Client: The target is the cell division protein SepF, possibly a single domain of it, which helps anchor the division ring to the membrane in many bacteria. Its sequence: MVLERIFGKSLKDVEEEDEEYIDFNKIIEKPKNVEGKMEIKIEKLLEFRDAEKIQREVREGKIVLAETEELKEKDIGELKRAIERIKKTIIAIDGDIVMGPKSILIVCPGSVVISRRK
The binder is a 69-residue minibinder. Its starting sequence: SEPSKEELEEMIEEVIETLRELLREQARLAAAAGGEESRREIARLFEEIQEYARILLRLIRRYMEAESS

Predicted starting complex, target first:
């Protein structure tokens, strides 16, 4: 797996000499007062209607990783409409929504407080 | 000192792929007719998923800060 090699190389660098250059301990602070248990779902956003499932899951307090590449290539207008619908829920629950690498839409509920600890 | 936006993207991709693998294995075990050891493994995978979820959220926060700079 390509990702395993990248991750392993990072760990190797930390163990050898360039530990200060790539140091997970510096960029990943340990969580303080982690609220409850987090549930993660990976979903496919293939059409506008799939937004409802994502909205429901994030309202339930789940972190949703939505694959959007197929819809983006098929109909970017429909993708934009789906994201706008999901944003309405995110605003209502004071959550977060981010488009990550490889068109993975990352949707976080407001109950996940680790990311705003400052 | 601080990882670049590109480095953060790579780390996020790695964590997401790890989470995908863990969730797939958890689903596989849940679908199988298993005993006590299977249930214990599902619980262990859940805890591992928790750890990677925390890492993911931190990486996303740093990524969002890098975007707005």
């Amino acid at each position: 797996m390509v990702l395993e090699r990248i991750f392993g190389k990072s760990l190797k660098d930390v163990e050898e000499e360039d530990e200060e250059y790539i140091d997970f301990n510096k960029i990943i602070e340990k969580p303080k007062n982690v609220e409850g248990k987090m549930e993660i779902k990976i979903e496919k956003l293939l059409e506008f209607r799939d937004a409802e499932k994502i909205q429901r899951e994030v309202r339930e307090g789940k972190i949703v990783l939505a694959e959007t590449e197929e819809l983006k290539e098929k109909d970017i207008g429909e993708l934009k409409r789906a994201i706008e619908r999901i944003k309405k829920t995110i605003i209502a629950i004071d959550g977060d929504i981010v488009m990550g690498p490889k068109s993975i839409l990352i949707v976080c509920p407001g109950s996940v407080v680790i990311s705003r600890r400052k | 000192s601080e990882p670049s936006k590109e480095e953060l993207e790579e780390m996020i991709e790695e964590v997401i792929e790890t989470l995908r693998e863990l969730l797939r294995e958890q689903a596989r075990l849940a679908a199988a007719a298993g005993g006590e050891e299977s249930r214990r493994e599902i619980a262990r995978l859940f805890e591992e998923i928790q750890e990677y979820a925390r890492i993911l959220l931190r990486l996303i926060r740093r990524y969002m800060e890098a975007e707005s700079s």
How does this design sit?

Consultant: Two binder helices lie across a mostly greasy patch of strands. From helix 1, Leu19 and Leu23 cover the target's Ile40 and Ile42, Ile16 reaches its Leu65 and Ile104, and Arg20 pairs with its Glu67. From helix 2, Leu56, Leu57, Ile60 and Met64 cover the target's Leu65, Ile63, Ile106 and Val98, while Gln50 hydrogen-bonds to the backbone of its Met38. All of this is computed: the structures and the verdicts on binding come from a prediction model, and nothing is measured at the bench.

Client: The first round is L23Y. Leu23 sits mid-helix 1 against the target's Ile40 and Ile42. How would you describe the impact of L23Y on binding?

Consultant: Negative, most likely, and by a wide margin, so the reference stays as it is. The model gives no pose for Tyr23 that can be trusted, so its new contacts can't be read. A plausible reason is that a bulky ring with a polar hydroxyl suits this greasy spot less than leucine does.

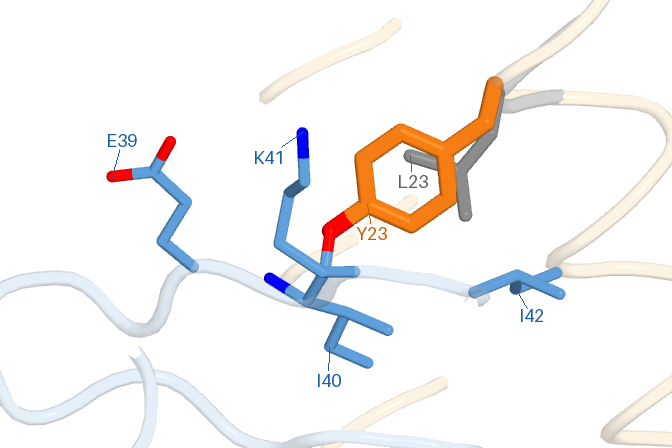
L23Y in close-up, with the old side chain gray, the new one orange and the target's Glu39, Ile40, Lys41 and Ile42 blue. Throughout, dashed lines are the polar contacts of just the one model drawn; a bond that most other predictions lack is treated as absent in the text.

Client: Next, P3E with L57F. Pro3, in the loop before helix 1, has no steady contact; Leu57 on helix 2 packs against the target's Ile63 and Val112. Suppose both were introduced into the binder. What would happen to its binding?

Consultant: It would probably weaken, and badly; neither change is kept. Phe57 holds both old contacts and adds the target's Ile114, while Glu3 lands near the target's Asp13. Two like charges there may repel, but the pose also shifts, and the pair can't be split into separate effects.

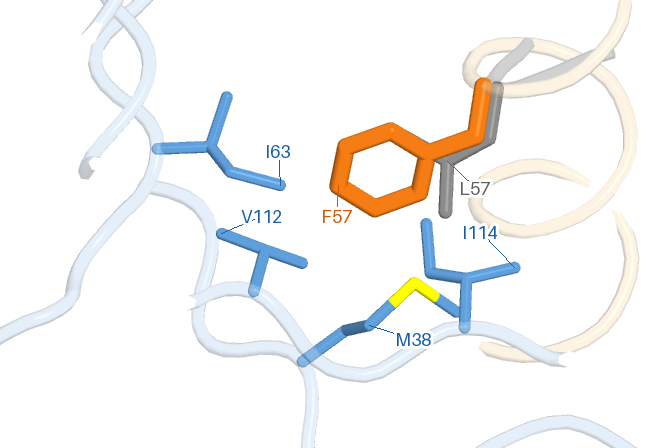
L57F in close-up, with the target's Met38, Ile63, Val112 and Ile114.

Client: This round returns to position 23, with L23W and F46I. Leu23 still covers the target's Ile40 and Ile42, and Phe46, early in helix 2, lies on its Lys37. Quick question: do these make the binder bind the target better?

Consultant: No, it is predicted to bind far worse, and the reference stands. Neither new side chain gets a trustworthy placement. Trp23 is another large aromatic where Tyr23 also fares poorly, so size may be the trouble, though F46I could share the blame.

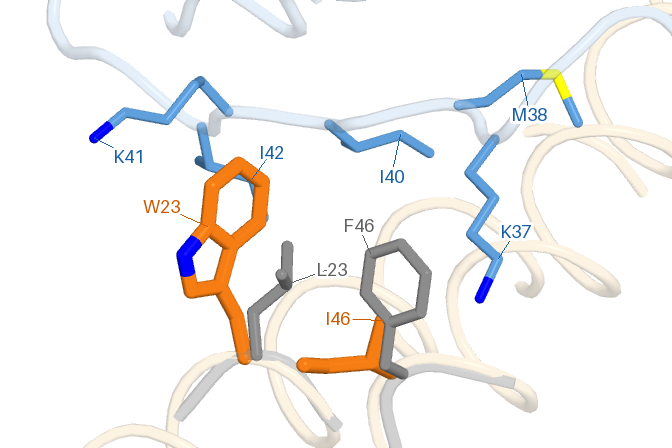
L23W and F46I in close-up, with the target's Lys37, Met38, Ile40, Lys41 and Ile42.

Client: Then E14M plus R54F. Glu14 on helix 1 touches the target's Ile6, and Arg54 on helix 2 lies against its Pro31 and Met38. Categorise the pair: affinity-enhancing, affinity-reducing, or affinity-neutral.

Consultant: Affinity-reducing, by prediction, so both are dropped. Met14 finds no steady partner, and Phe54 keeps Met38 but loses Pro31. The simplest inference is lost contact at both sites, with no way to weigh one against the other.

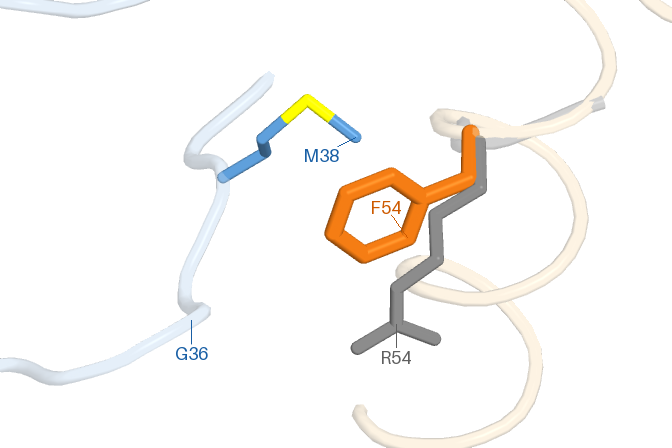
R54F in close-up, with the target's Gly36 and Met38.

Client: Now E21Q with Y63W. Glu21 on helix 1 only grazes the target's Met1, and Tyr63, near the end of helix 2, just brushes its Met99. How would you describe the impact on binding?

Consultant: Positive, most likely, and both changes move into the reference. Trp63 now packs against the target's Gly100 and Pro101, while Gln21 has no steady contact. Glu13 gives up its own touch on Pro101 as the pose shifts. A broad aromatic ring suits a proline surface, so Trp63 is the likelier contributor, but the two are not tested apart.

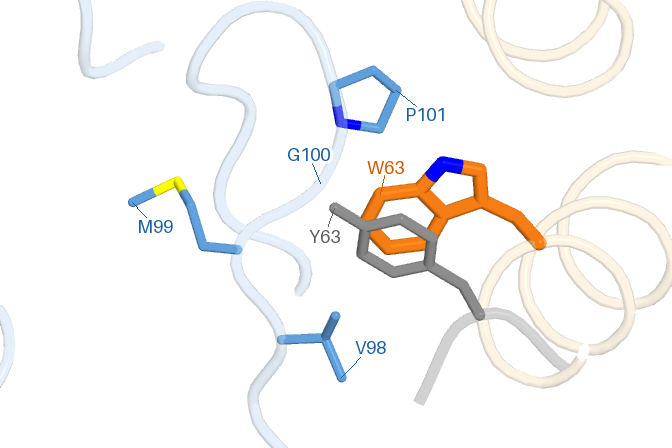
Y63W in close-up, with the target's Val98, Met99, Gly100 and Pro101.

Client: On that new reference, R20W. Arg20 on helix 1 packs on the target's Ile42 and forms a salt bridge with its Glu67. Suppose R20W were introduced. What would happen to binding?

Consultant: It would probably weaken a great deal, so arginine stays. Trp20 still covers Ile42, and the binder's Ala53 picks up the target's Ile40, but the salt bridge is gone. This is a single change, and the likely reason is that tryptophan has no charge to offer Glu67.

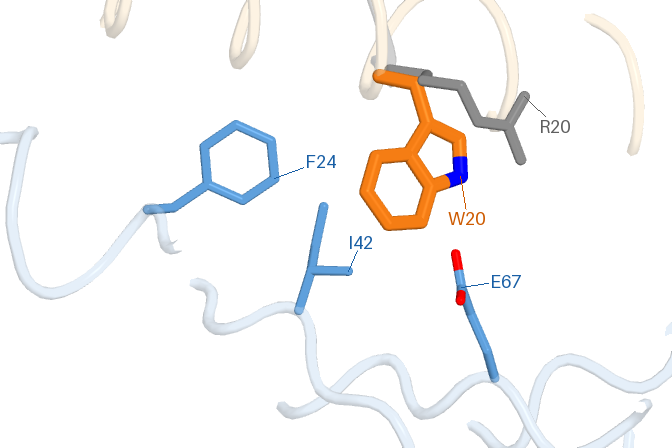
R20W in close-up, with the target's Phe24, Ile42 and Glu67.

Client: Next, Q50R and R54K, neighbours on helix 2. Gln50 touches the target's Lys37 and Met38 and hydrogen-bonds to the Met38 backbone. Arg54 now hydrogen-bonds to the Gly36 backbone and packs on Met38. Does the binder bind better with both?

Consultant: No, it is expected to bind worse, and the reference is unchanged. Arg50 and Lys54 both keep Met38, but both backbone hydrogen bonds disappear. Arg50 also brings a positive charge towards the target's Lys37, which may add to the cost.

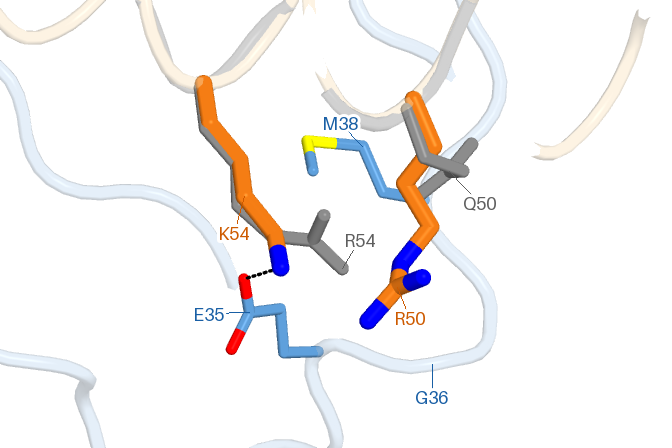
Q50R and R54K in close-up, with the target's Glu35, Gly36 and Met38.

Client: Two on helix 1: E9V and L19M. Glu9 rests on the target's Pro101, Leu19 on its Ile40. Enhancing, reducing or neutral?

Consultant: Affinity-reducing, the model suggests, so neither is kept. Yet Val9 holds Pro101 and adds the target's Lys102, Met19 holds Ile40, and the binder's Glu47 gains a salt bridge with the target's Lys37. The one visible loss is Ile16 leaving the target's Leu65. These contacts don't really explain the drop.

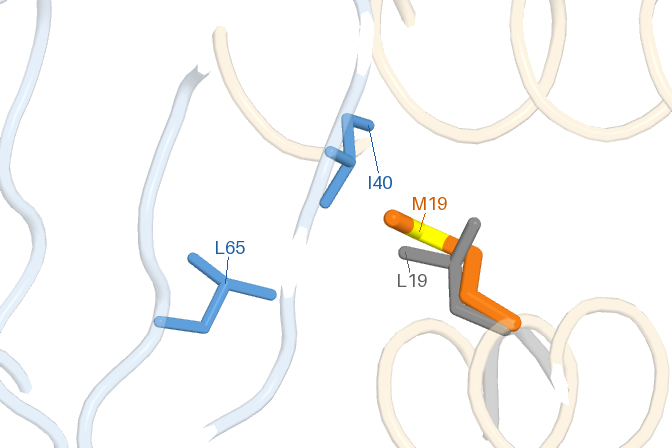
L19M in close-up, with the target's Ile40 and Leu65.

Client: L56F comes alone. Leu56 on helix 2 packs on the target's Leu65. What is its impact on binding?

Consultant: Positive, most likely, and Phe56 joins the reference. It keeps Leu65 and reaches the target's Ile106 as well. Glu13 gains a salt bridge with the target's Lys102, while Ile16 lets go of Leu65. A larger greasy ring covering two greasy residues is the probable gain.

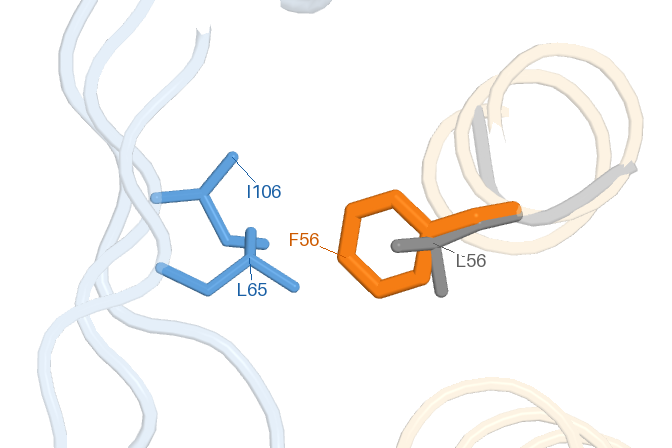
L56F in close-up, with the target's Leu65 and Ile106.

Client: Now I55V and L59M, further round helix 2. In the current reference Ile55 packs on the target's Phe7, and Leu59 has no steady contact. Suppose both went in?

Consultant: Probably little change at all, so the reference keeps Ile55 and Leu59. Val55 only skims the target's Phe7 and Leu11, while Met59 takes up Phe7 instead. One greasy contact seems to stand in for the other.

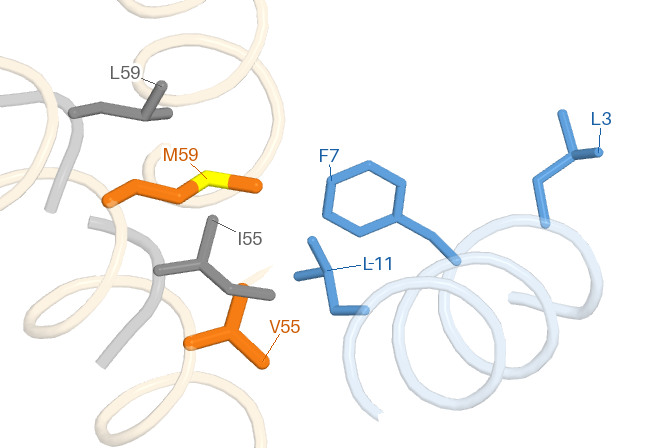
I55V and L59M in close-up, with the target's Leu3, Phe7 and Leu11.

Client: E13K with R54L. Glu13 on helix 1 holds the target's Lys102 through a salt bridge, and Arg54 has its hydrogen bond to the Gly36 backbone and its packing on Met38. Does binding go up?

Consultant: No, the prediction is worse binding, and both are set aside. Lys13 hardly meets Lys102, as two positive charges would suggest, and Leu54 keeps Met38 without the hydrogen bond. The binder's Arg58 gains a salt bridge with the target's Glu15, which doesn't appear to compensate. The two losses can't be separated.

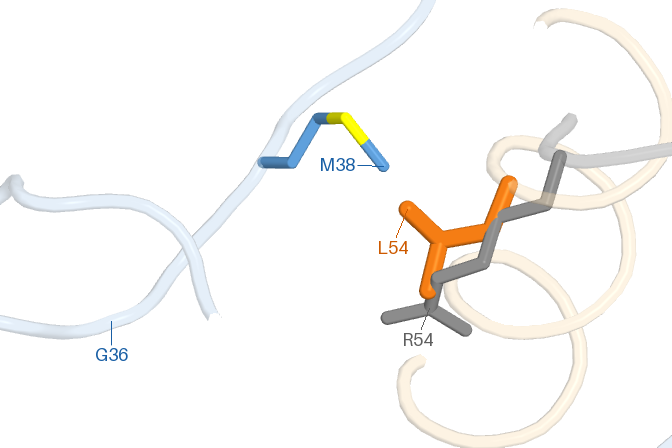
R54L in close-up, with the target's Gly36 and Met38.

Client: E9A and I55S next. Glu9 sits on the target's Pro101, Ile55 on its Phe7. How do you categorise them?

Consultant: Affinity-neutral, as modelled, and the reference is unchanged. Ala9 still touches Pro101, while Ser55 loses Phe7 altogether. The Phe7 contact probably contributes little.

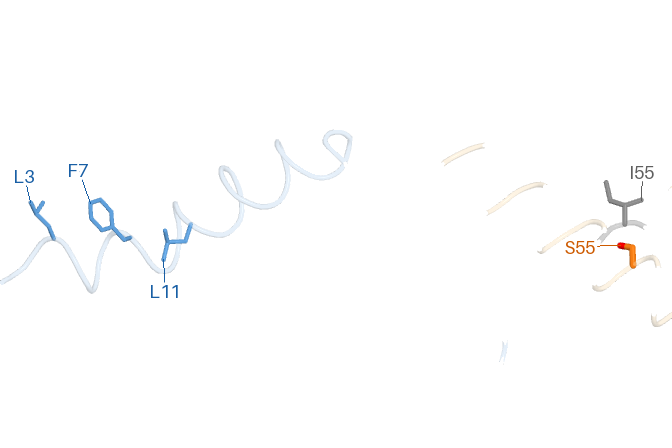
I55S in close-up, with the target's Leu3, Phe7 and Leu11.

Client: V15F and I16Y, side by side on helix 1. Val15 has no steady contact; Ile16 packs on the target's Ile104. What is the impact?

Consultant: Negligible, most likely, so neither is adopted. Phe15 stays without a steady partner. Tyr16 touches the target's Ile42, Leu65, Glu67 and Ile104 and hydrogen-bonds to Glu67, but Leu19 loses Ile40 and Leu57 loses Val112. The gains and losses may cancel.

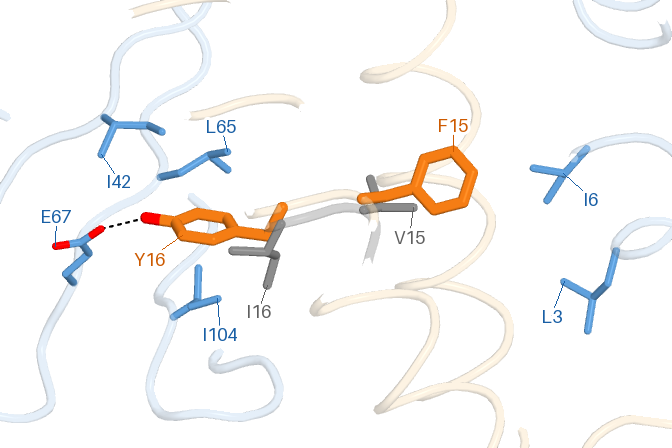
V15F and I16Y in close-up, with the target's Leu3, Ile6, Ile42, Leu65, Glu67 and Ile104.

Client: Back to helix 2 with Q50S and R54K. Gln50 still touches Lys37 and Met38 and bonds to the Met38 backbone, and Arg54 still bonds to the Gly36 backbone. Suppose both were introduced?

Consultant: Binding would likely improve, and both enter the reference. Ser50 keeps the hydrogen bond to the target's Met38 backbone, Lys54 keeps its packing on Met38, and Glu47 gains a salt bridge with the target's Lys37. R54K also appears in the weaker pair with Q50R, so the residue at 50 may decide the matter: small and neutral next to Lys37, rather than positive. The comparison is loose, because L56F arrives between the two rounds.

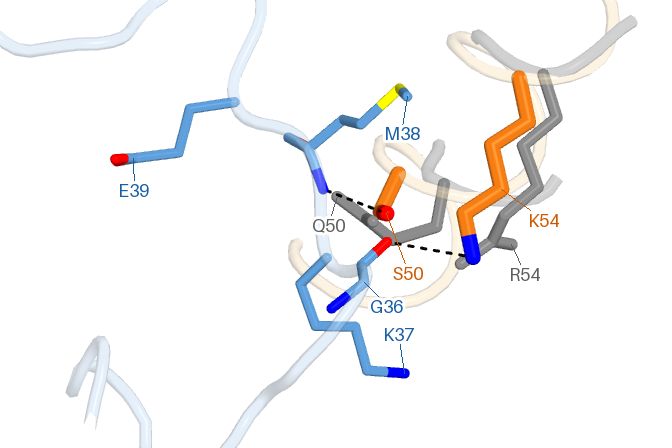
Q50S and R54K in close-up, with the target's Gly36, Lys37, Met38 and Glu39.

Client: I16V and M64L now. Ile16 packs on the target's Ile104, Met64 on its Val98. Any better binding?

Consultant: No, binding is predicted to stay about the same, and the reference holds. Val16 and Leu64 keep those same contacts, one greasy side chain replacing another.

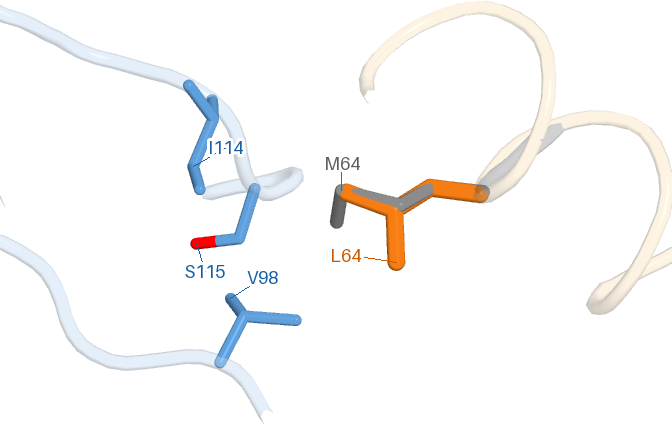
M64L in close-up, with the target's Val98, Ile114 and Ser115.

Client: And E13L with I60V? Glu13 pairs with the target's Lys102, and Ile60 packs on its Ile106.

Consultant: Affinity-neutral, by prediction, so neither is carried forward. Leu13 still touches Lys102 but without the salt bridge, Val60 keeps Ile106, and Ile16 regains Leu65. That regained contact may offset the lost charge pair.

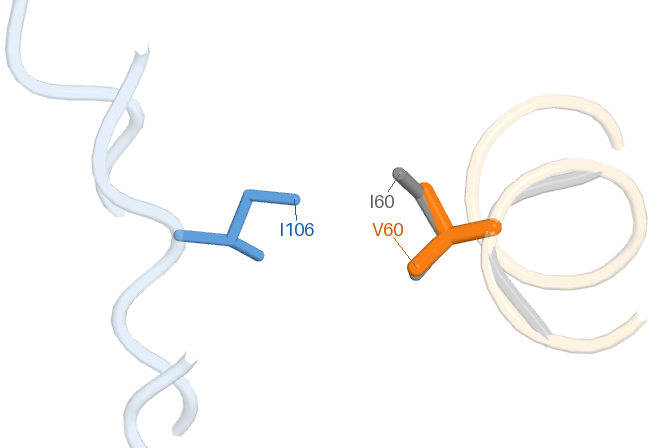
I60V in close-up, with the target's Ile106.

Client: So which design finishes on top?

Consultant: The reference set by Q50S and R54K, which also carries E21Q, Y63W and L56F. It is predicted to bind far better than the start. The final sequence: SEPSKEELEEMIEEVIETLRQLLREQARLAAAAGGEESRREIARLFEEISEYAKIFLRLIRRWMEAESS

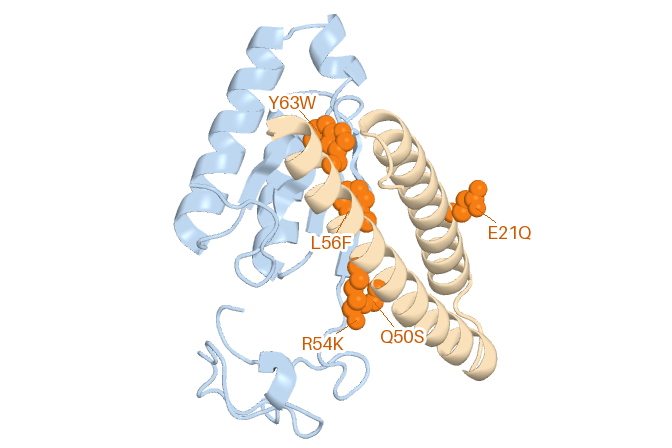
The whole final complex, with the target pale blue, the binder pale orange and the side chains that differ from the start shown as orange spheres.

Client: What does this target want from a binder?

Consultant: The predictions favor greasy side chains over the strands, sized to each spot. Position 23 wants leucine: tyrosine alone does great harm, and tryptophan fares no better in a pair. Position 56 rewards phenylalanine, the clearest single gain. Position 57 is best left as leucine, though its only test is shared with P3E. Positions 16, 60 and 64 tolerate similar greasy residues.

Charge matters at particular places. Arg20 should stay to meet the target's Glu67. Near the target's Lys37 and Lys102, added positive charge is best avoided: arginine at 50 and lysine at 13 both appear in weaker pairs. Glu13 itself looks replaceable, since leucine there is neutral alongside I60V. Position 50 suits a small polar residue that keeps the bond to the Met38 backbone. Position 54 accepts lysine beside Ser50, while phenylalanine and leucine there appear only in losing pairs.

At the edge, tryptophan at 63 is favored against the target's Gly100 and Pro101, with some doubt because E21Q comes along. Position 55 seems to matter little.